# A nanobody interface on 4a-hydroxytetrahydrobiopterin dehydratase

## The target and its site

The target was a gammaproteobacterial protein annotated as 4a-hydroxytetrahydrobiopterin dehydratase, and the binder was a nanobody (VHH).

Target sequence: MSENNNGDDICSETEIDKYLEKHLTYWVNEGFSICRKYKTSGWQSTLMAVNAVAYLAETCWHHPDLEISYDLVSVRFTNHDAGGVTKKDLEMATRVDQLLSWTPGGDHDSVLVDPPNNIIINR

Starting nanobody: QVQLQESGGGLVQAGGSLRLSCAASGSISDKKVYTWYRQAPGKQREWVATMTSDGKLYYASSVEGRFTLSRDNAKNTVYLQMNSLKPEDTAVYYCNLYQDKVRYWGQGTQVTVSS

Backbone model:
């Protein structure tokens, strides 16, 4: 029996919480959505993060709700047609985390180096 | 320590209307999400409508334009106004409340739409 693995199907509560605990430890299950708030180094870093997420979302054709302030970007995913968190939301959140949280210094396979004084995302 | 009680179900002819209520009792948070689901015999539970903590309303495409969510904050009650009912809307309707990382379920109320 093959399983119908449609990315638009609502994930169970257990599925979501297990995924967050294992893969997305800074993300919160809000019931209808999942969300992470990224602390940045200030307004320019905030806008850089917003534009990076926007590009990724457009490339993947699955868009978050974004809220920003001076040094904070809130990224929230849900599937408004399916009525909750789907596997697409979990994958997008994972890719956003990888995009915003990756640094050369934390990657054994990278020959790139961290910036001299700072990071765009503080946590 | 939250309990949900659905009410307002019944038998109605196609084209008719019903209003479901979901009354919440116990410690109710300001950051709460109410969702209506329905389940017909032999079918998987289906999402119907959601009211998020900031008051935004979302509807499944099968009910949009016919069903309307509202709430009475003083009574901690959410309503689902169901108009233009079809036989396909026949199901047990369940209210769900998500708050403080916990989901609470009511026992359901039966809606039967005859042709």
């Amino acid at each position: 029996m093959s399983e119908n693995n449609n990315g638009d199907d609502i994930c169970s509560e257990t599925e979501i919480d297990k995924y967050l605990e294992k893969h997305l430890t800074y993300w919160v299950n809000e019931g209808f959505s999942i969300c992470r708030k990224y602390k940045t180094s200030g307004w320019q870093s905030t806008l850089m993060a917003v534009n990076a997420v926007a590009y990724l979302a457009e490339t993947c054709w699955h868009h978050p709700d974004l809220e920003i302030s001076y040094d904070l970007v809130s990224v929230r995913f849900t599937n408004h047609d399916a009525g909750g968190v789907t596997k697409k939301d979990l994958e997008m959140a994972t890719r956003v985390d990888q995009l915003l949280s990756w640094t050369p210094g934390g990657d054994h396979d990278s020959v790139l180096v961290d910036p001299p004084n700072n990071i765009i995302i503080n946590r | 320590q939250v309990q949900l009680q659905e009410s307002g179900g019944g038998l109605v002819q196609a084209g008719g209307s019903l209003r479901l209520s979901c009354a919440a009792s116990g410690s109710i948070s300001d950051k709460k999400v109410y969702t209506w689901y329905r389940q017909a015999p032999g079918k998987q539970r289906e999402w119907v409508a959601t009211m998020t903590s900031d008051g935004k309303l979302y509807y499944a495409s099968s009910v949009e334009g016919r069903f309307t969510l509202s709430r009475d904050n003083a009574k901690n009650t959410v309503y689902l106004q169901m108009n233009s009912l079809k036989p396909e809307d026949t199901a047990v309707y369940y209210c769900n409340l998500y708050q403080d990382k916990v989901r609470y379920w009511g026992q359901g109320t039966q809606v039967t739409v005859s042709s």

The site centred on the target's V28–S33 loop, which combines acidic E30 with aromatic F32. Around it lay a helix bearing E13, neighbouring strands, and a second loop containing H80 and G83. Numbering is sequential along each chain and follows no antibody scheme. Every structure and every statement about binding came from computation, and none from experiment.

In the starting model, the binder's framework residue W47 and CDR2 residues T50, T52 and Y58 gathered around target F32. In CDR3, Y98 lay against target E13, E30 and G31, while R103 formed a salt bridge with E13. Each variant was built on, and compared with, the best design up to that point, called the reference. All substitutions were in the binder.

## The CDR1 and CDR2 face

Variant 1, V33I/Y34V/T52Y/D54V, was predicted to bind much more tightly than the starting design. In CDR2, T52 had rested on target F32, whereas the longer Y52 hydrogen-bonded to target S33 and packed against R76. Tyrosine plausibly suited this spot because it offers both a hydroxyl and a flat ring for an arginine to lie along. In CDR1, I33 turned a marginal contact with target E30 into steady packing. Binder V54 only grazed target E67, and position 34 stayed out of contact.

The pose also shifted. Binder Y58 left target F32 and gained a hydrogen bond to D65, binder K101 reached target V28, and binder R103 added a salt bridge to target D17. No single substitution could be credited, and all four were carried into the new reference.

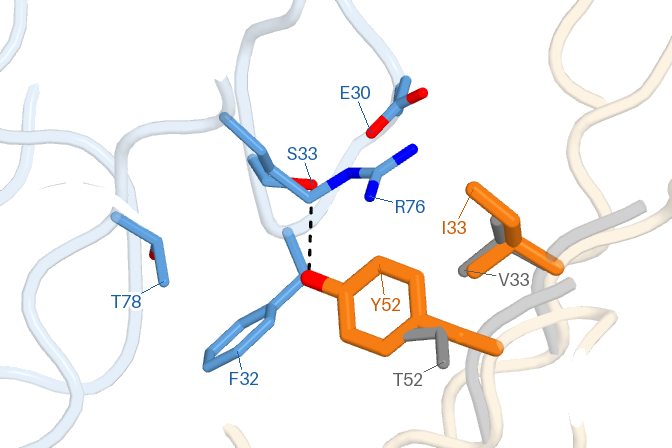
T52Y and V33I near target E30, F32, S33 and R76, with the old binder laid onto the new pose, old side chains in gray, new ones in orange and target residues in blue. Dashes in these pictures mark polar contacts in a single prediction; a bond that most other predictions lack is treated as absent in the text.

## The margins of CDR1 and CDR3

Variant 2, K31S/D100N/V102K, left predicted affinity essentially unchanged. None of these positions, one in CDR1 and two in CDR3, held a steady contact with the target before or after. The changes of charge were tolerated together, and the reference stayed as it was.

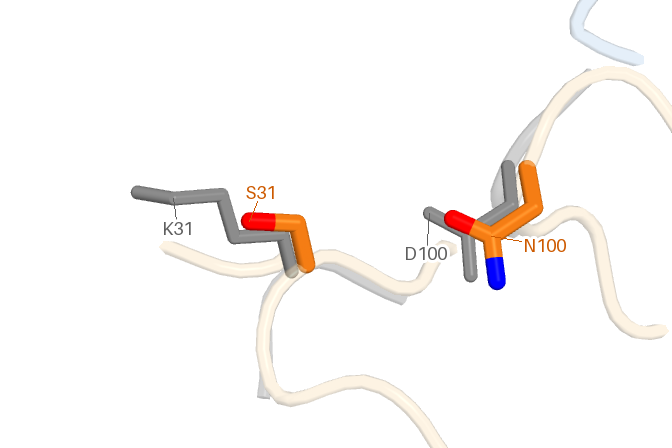
K31S and D100N, with no target residue near enough to be drawn.

## Around target E30 and F32

In variant 3, T35N/Y52D/Y58H was predicted to be tolerated, with no clear gain or loss. The short D52 gave up the tyrosine's contacts with target S33 and R76, and H58 exchanged target D65 and H80 for F32. In CDR1, N35 hydrogen-bonded to the backbone of target E30, where T35 had only brushed F32.

The pose shifted, bringing binder framework residues Y37 and Q44 against target E13 and S12, respectively, while binder Y98 lost target N29 and E30. The new contacts may have offset the losses, so Y52 was not indispensable in every setting. The reference was retained.

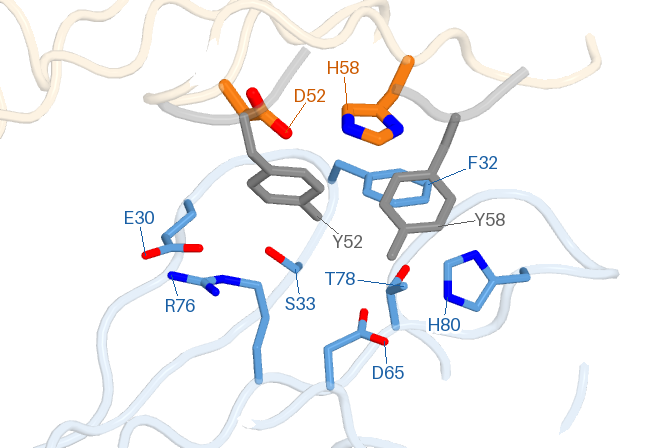
Y52D and Y58H, with target F32, S33, D65, R76 and H80 among the residues drawn.

## The loop margins and their charges

Variant 4, K31S/K32D/V102K, was favored by the calculation. None of the substituted residues had a steady target contact before or after, so their own contacts did not explain the gain. Elsewhere, binder K56 in CDR2 formed a salt bridge with target E67, although this put it near the like-charged target R76. The hydrogen bond from binder Y58 to target D65 was lost, as was the packing of binder K101 on target V28.

Variant 2 had shared K31S and V102K, which pointed tentatively to an indirect effect of K32D, but that variant had also carried D100N. All three substitutions were kept, and variant 4 became the reference.

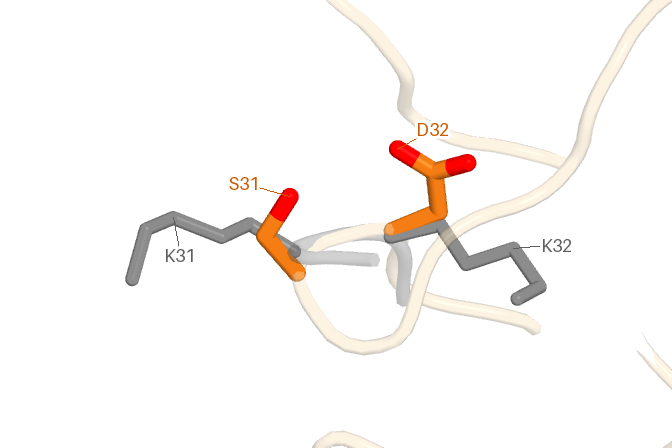
K31S and K32D, with no target residue within drawing range.

## CDR2 and the target strands

With Y52E/K56L/Y58F/Y98Q, variant 5, predicted affinity decreased sharply. The nanobody adopted a different pose, and the substituted positions all lost their former partners, including target R76, E67, H80 and the V28–E30 stretch. Instead, binder E52 met target Y26 and N122, L56 met N122, F58 met K37, and Q98 met T25. Removing a salt bridge and altering three tyrosines at once probably left too little to hold the earlier arrangement.

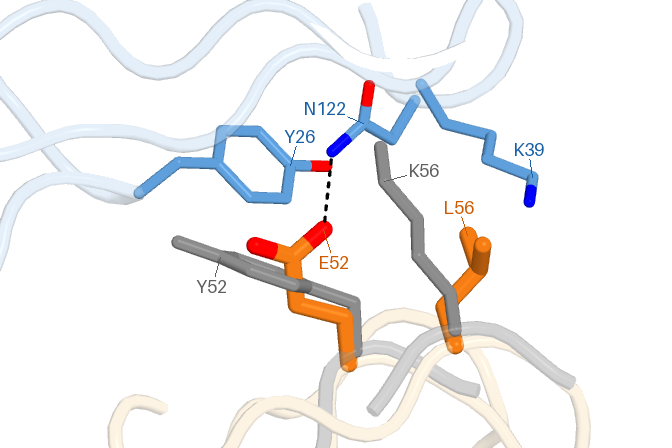
Y52E and K56L near target Y26, K39 and N122, with the old binder laid onto the new pose.

Variant 6, I33V/Y52T/K102V, was predicted to bind far more weakly. It restored three starting residues, and no reliable pose emerged. Binder position 102 had been out of contact, so the likelier causes were the shorter side chains at 33, beside target E30, and at 52, beside target S33 and R76. Their effects could not be separated.

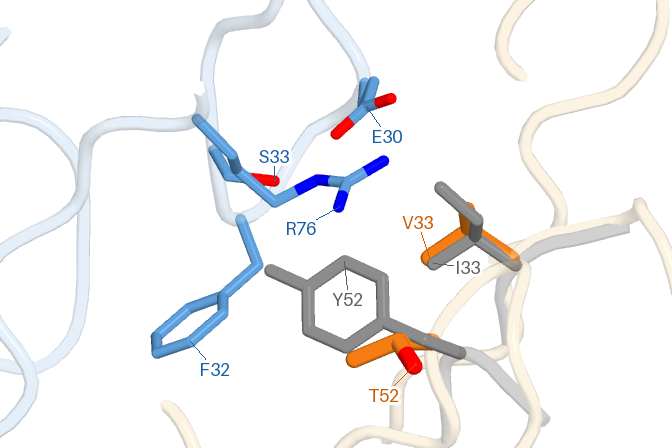
Y52T and I33V on the reference pose, beside target E30, F32, S33 and R76.

The calculation strongly disfavored variant 7, T35I/T50S/Y58W/N96S, and could not place it with confidence. In the reference, binder T50 packed on target F32 and Y58 on target H80, while T35 and the CDR3 residue N96 lightly touched target F32 and E30, respectively. Serine removed a methyl group beside the phenylalanine, and tryptophan demanded more room beside the histidine. Either could have spoiled the fit, even with Y52 intact.

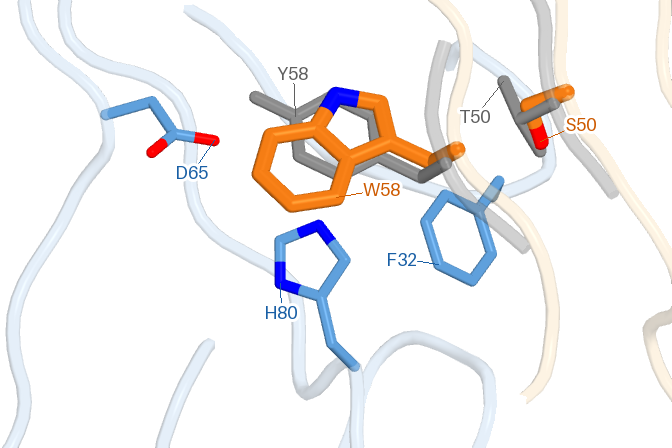
Y58W and T50S on the reference pose, near target F32, D65 and H80.

For variant 8, S31I/Y52R/L57I, much weaker binding was predicted, and the model settled on no dependable pose. Of the replaced binder residues, only Y52 had been in steady contact. Arginine there would bring a positive charge toward target R76 in place of a neutral ring, a plausible source of repulsion.

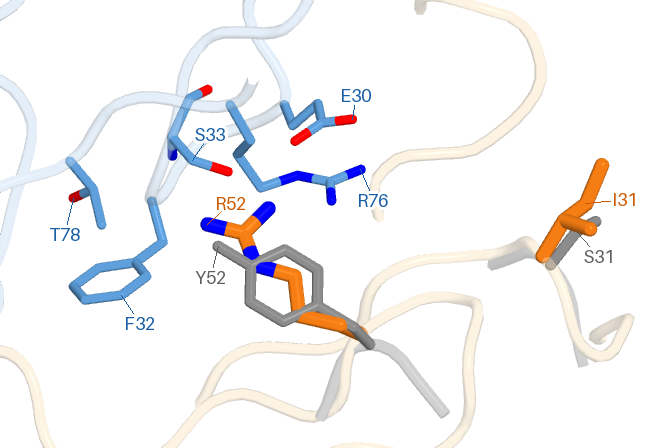
Y52R and S31I on the reference pose, with target F32, S33, R76 and T78 nearby.

Variant 9, T35D/Y52P/N96V, was predicted to be severely damaging, and its placement was uncertain. Proline could not reproduce the hydrogen bond from binder Y52 to target S33, and might have distorted CDR2. D35 also introduced a negative charge where the neutral asparagine of variant 3 had bonded to the backbone of the acidic target E30.

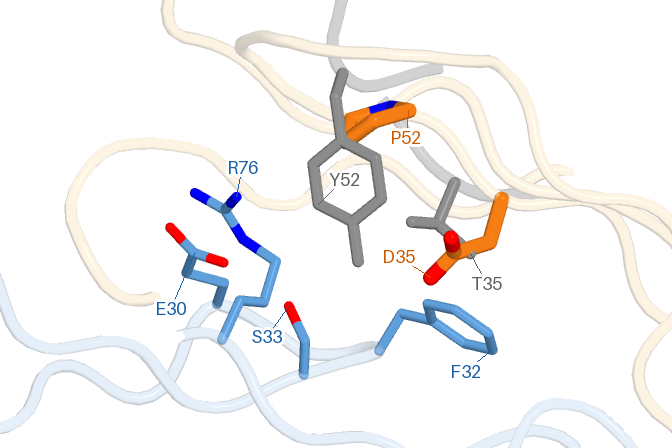
Y52P and T35D, shown with target E30, F32, S33 and R76.

S31D/I33V/Y52R/K102V, variant 10, lowered predicted affinity greatly and yielded no trustworthy complex. Binder positions 31 and 102 had no steady contacts to lose. The variant resembled variant 6 in shortening the side chain against target E30, and showed that arginine in place of threonine at 52 did not rescue this background.

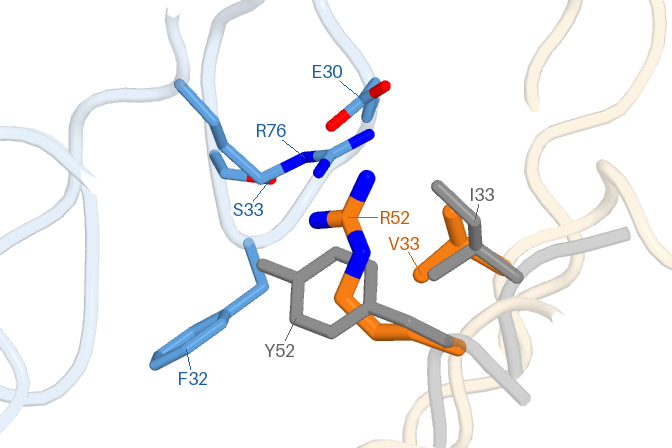
Y52R and I33V on the reference pose, next to target E30, F32, S33 and R76.

## CDR2 and CDR3 across the central loop

Variant 11, T50Q/Y52N/Y58T/Y98D, was heavily disfavored by the calculation, with no well-defined pose. The binder tyrosines that had covered target R76, H80 and V28–E30 all became small polar residues, and a longer glutamine replaced the threonine against target F32. Lost packing surface was a likely cause, perhaps compounded by placing D98 beside target E30.

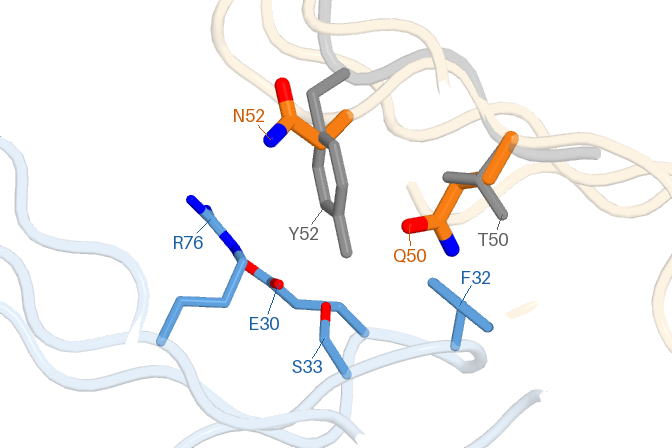
Y52N and T50Q on the reference pose, near target E30, F32, S33 and R76.

Predicted affinity also fell steeply for variant 12, T50W/Y52D/Y98K/R103M, whose pose remained unresolved. Binder R103 had bridged to target E13 and D17 and hydrogen-bonded to the backbone of N29, roles that methionine's side chain cannot fill. K98 lacked the ring that had lain on the target loop, and W50 may have crowded target F32. Y52D had been tolerated in variant 3, but in different company.

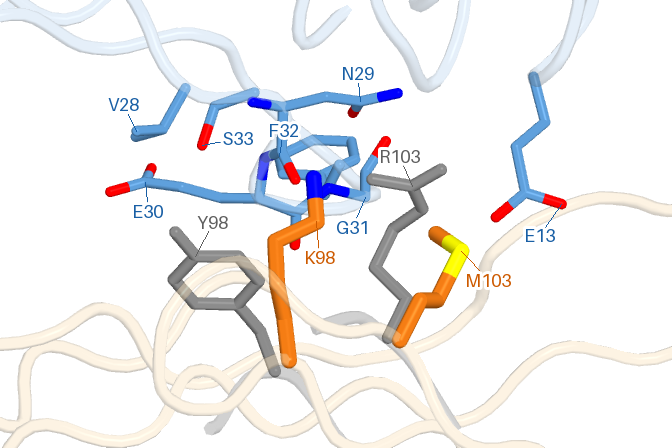
Y98K and R103M on the reference pose, beside target E13 and the V28–S33 loop.

Variant 13, S31I/V34Y/Y52R/K56R, was predicted to bind much more weakly and could not be positioned reliably. Binder positions 31 and 34 had been clear of the target. R56 kept the charge needed to pair with target E67, but together with R52 it would have put two arginines near target R76, which may have been unfavorable.

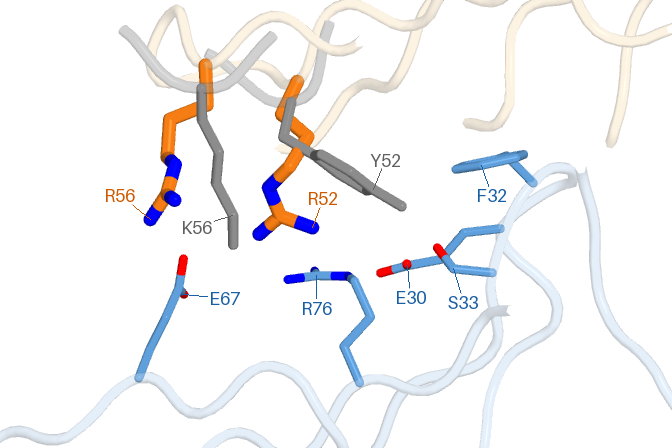
Y52R and K56R on the reference pose, with target F32, S33, E67 and R76 nearby.

## CDR3 and the acidic helix

In variant 14, Y52V/Y98R/R103L was predicted to be highly damaging, and no credible pose resulted. Leucine at 103 could not form the salt bridges to target E13 and D17, and valine at 52 had no hydroxyl for target S33. Arginine at 98 kept a positive charge in CDR3 but evidently did not make up for the losses.

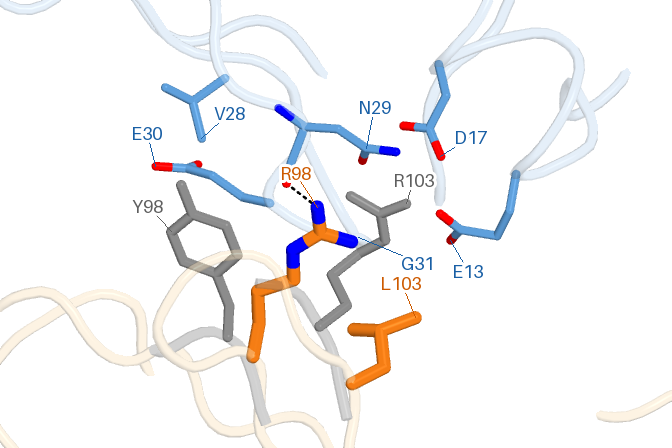
Y98R and R103L, shown with target E13, D17 and V28–G31.

Variant 15, I33V/Y58I/Y98G, produced a large decrease in predicted affinity. The pose shifted, and none of the new residues kept a steady contact, whereas their predecessors had packed on target E30, H80 and V28–E30, respectively. Binder Y52 and R103 were not enough, which suggested that the surrounding packing mattered too.

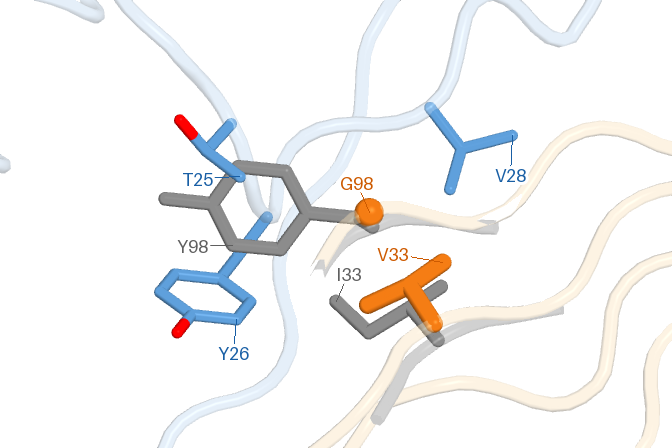
Y98G and I33V, with the old binder laid onto the new pose and target T25, Y26 and V28 drawn.

Variant 16, T50V/Y98F/R103K, was predicted to bind more weakly, though the loss was not severe. Binder V50 still packed on target F32, and F98 still covered target V28–E30. K103 kept the salt bridge to target E13 but lost the one to D17, the backbone hydrogen bond to N29, and the arginine's packing. This made R103K the likeliest cause, although it was not tested alone. Lysine supplies the same charge, but arginine's broad guanidinium group can serve several partners at once.

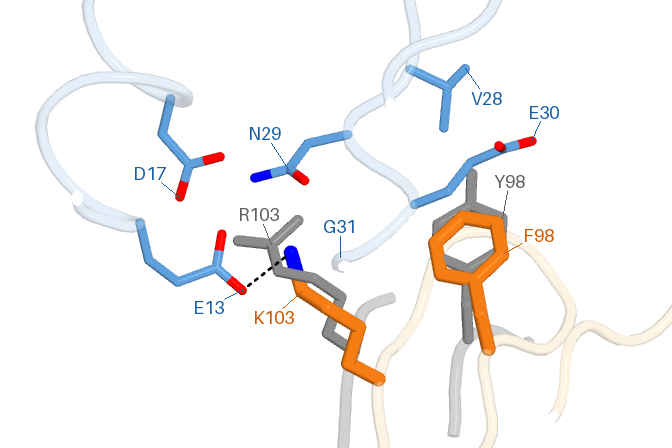
R103K and Y98F beside target E13, D17 and V28–G31.

## The flanks of the central loop

I33D/Y52R/K56N/Y98H, variant 17, was strongly disfavored by the calculation and lacked a convincing pose. D33 would set one carboxylate against another at target E30, and R52 would again face target R76. Neutral N56 could not keep the salt bridge to target E67, and H98 offered the loop a smaller ring. Any of these might have contributed.

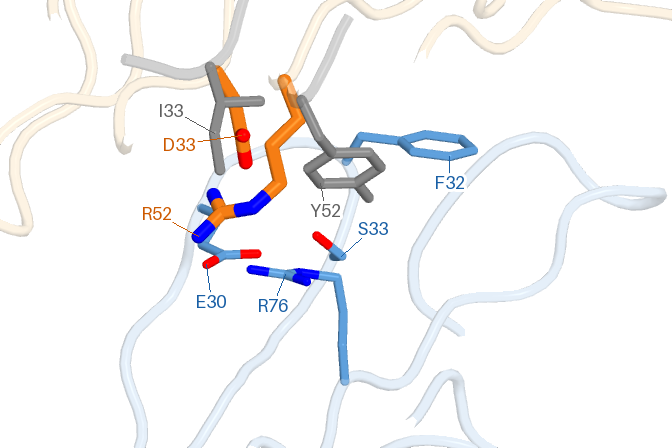
Y52R and I33D on the reference pose, near target E30, F32, S33 and R76.

Variant 18, I33F/T50L/R103I, was predicted to bind far more weakly, again without a secure pose. The binder side chains against target E30 and F32 grew larger and may have crowded the loop, while I103 removed the charge facing target E13 and D17. Added hydrophobic bulk did not appear to replace those polar contacts.

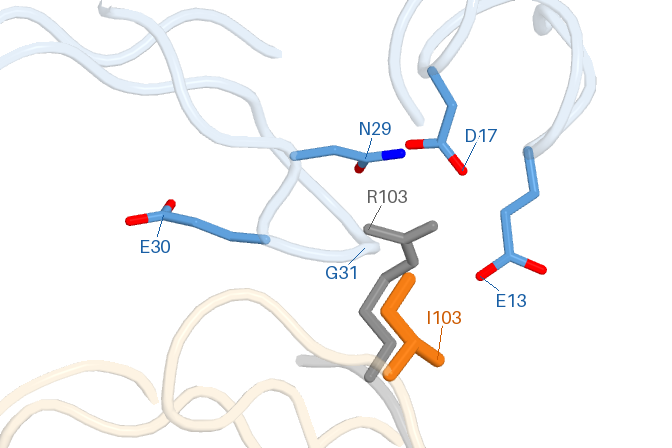
R103I on the reference pose, facing target E13, D17 and N29–G31.

## The resulting interface

Variant 4 was the best design overall, carrying K31S/K32D/V33I/Y34V/T52Y/D54V/V102K relative to the start. It was predicted to bind much more tightly than the starting nanobody, and its modelled interface was moderately confident.

Final nanobody: QVQLQESGGGLVQAGGSLRLSCAASGSISDSDIVTWYRQAPGKQREWVATMYSVGKLYYASSVEGRFTLSRDNAKNTVYLQMNSLKPEDTAVYYCNLYQDKKRYWGQGTQVTVSS

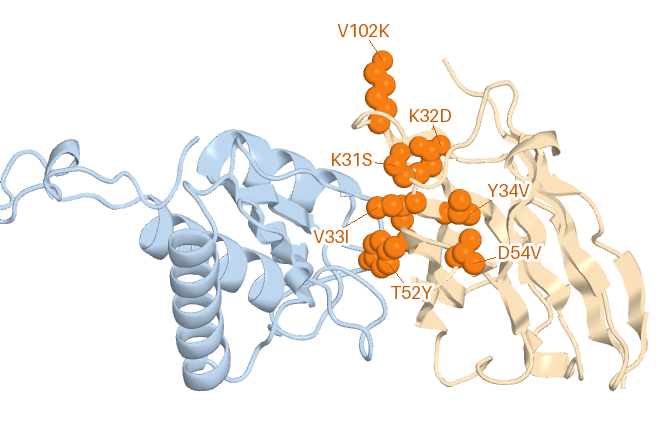
The whole final complex, with the target in pale blue, the binder in pale orange and the side chains that differ from the start as orange spheres.

Because substitutions always came in groups, the preferences at individual positions remained inferences. At the target's acidic helix, the predictions favored arginine at binder position 103, which reached E13, D17 and the N29 backbone. Along the central loop, they favored an aromatic ring at 98 over target V28–E30, isoleucine at 33 against target E30, and a compact threonine at 50 beside target F32. Binder W47, never varied, packed on target F32, H80 and G83. Toward the strands and the second loop, the favored arrangement had binder Y52 on target S33 and R76, K56 paired with target E67, and Y58 on target H80. An alternative with N35, D52 and H58 was predicted to do about as well as the reference of its time.

The predictions argued against arginine at binder position 52, an uncharged residue at 103, bulky side chains at 50, and giving up the ring at 98, since every variant with one of these features fared much worse. Overall, they favored a binder with close, largely aromatic packing around the central loop and positive charges directed at target E13, D17 and E67.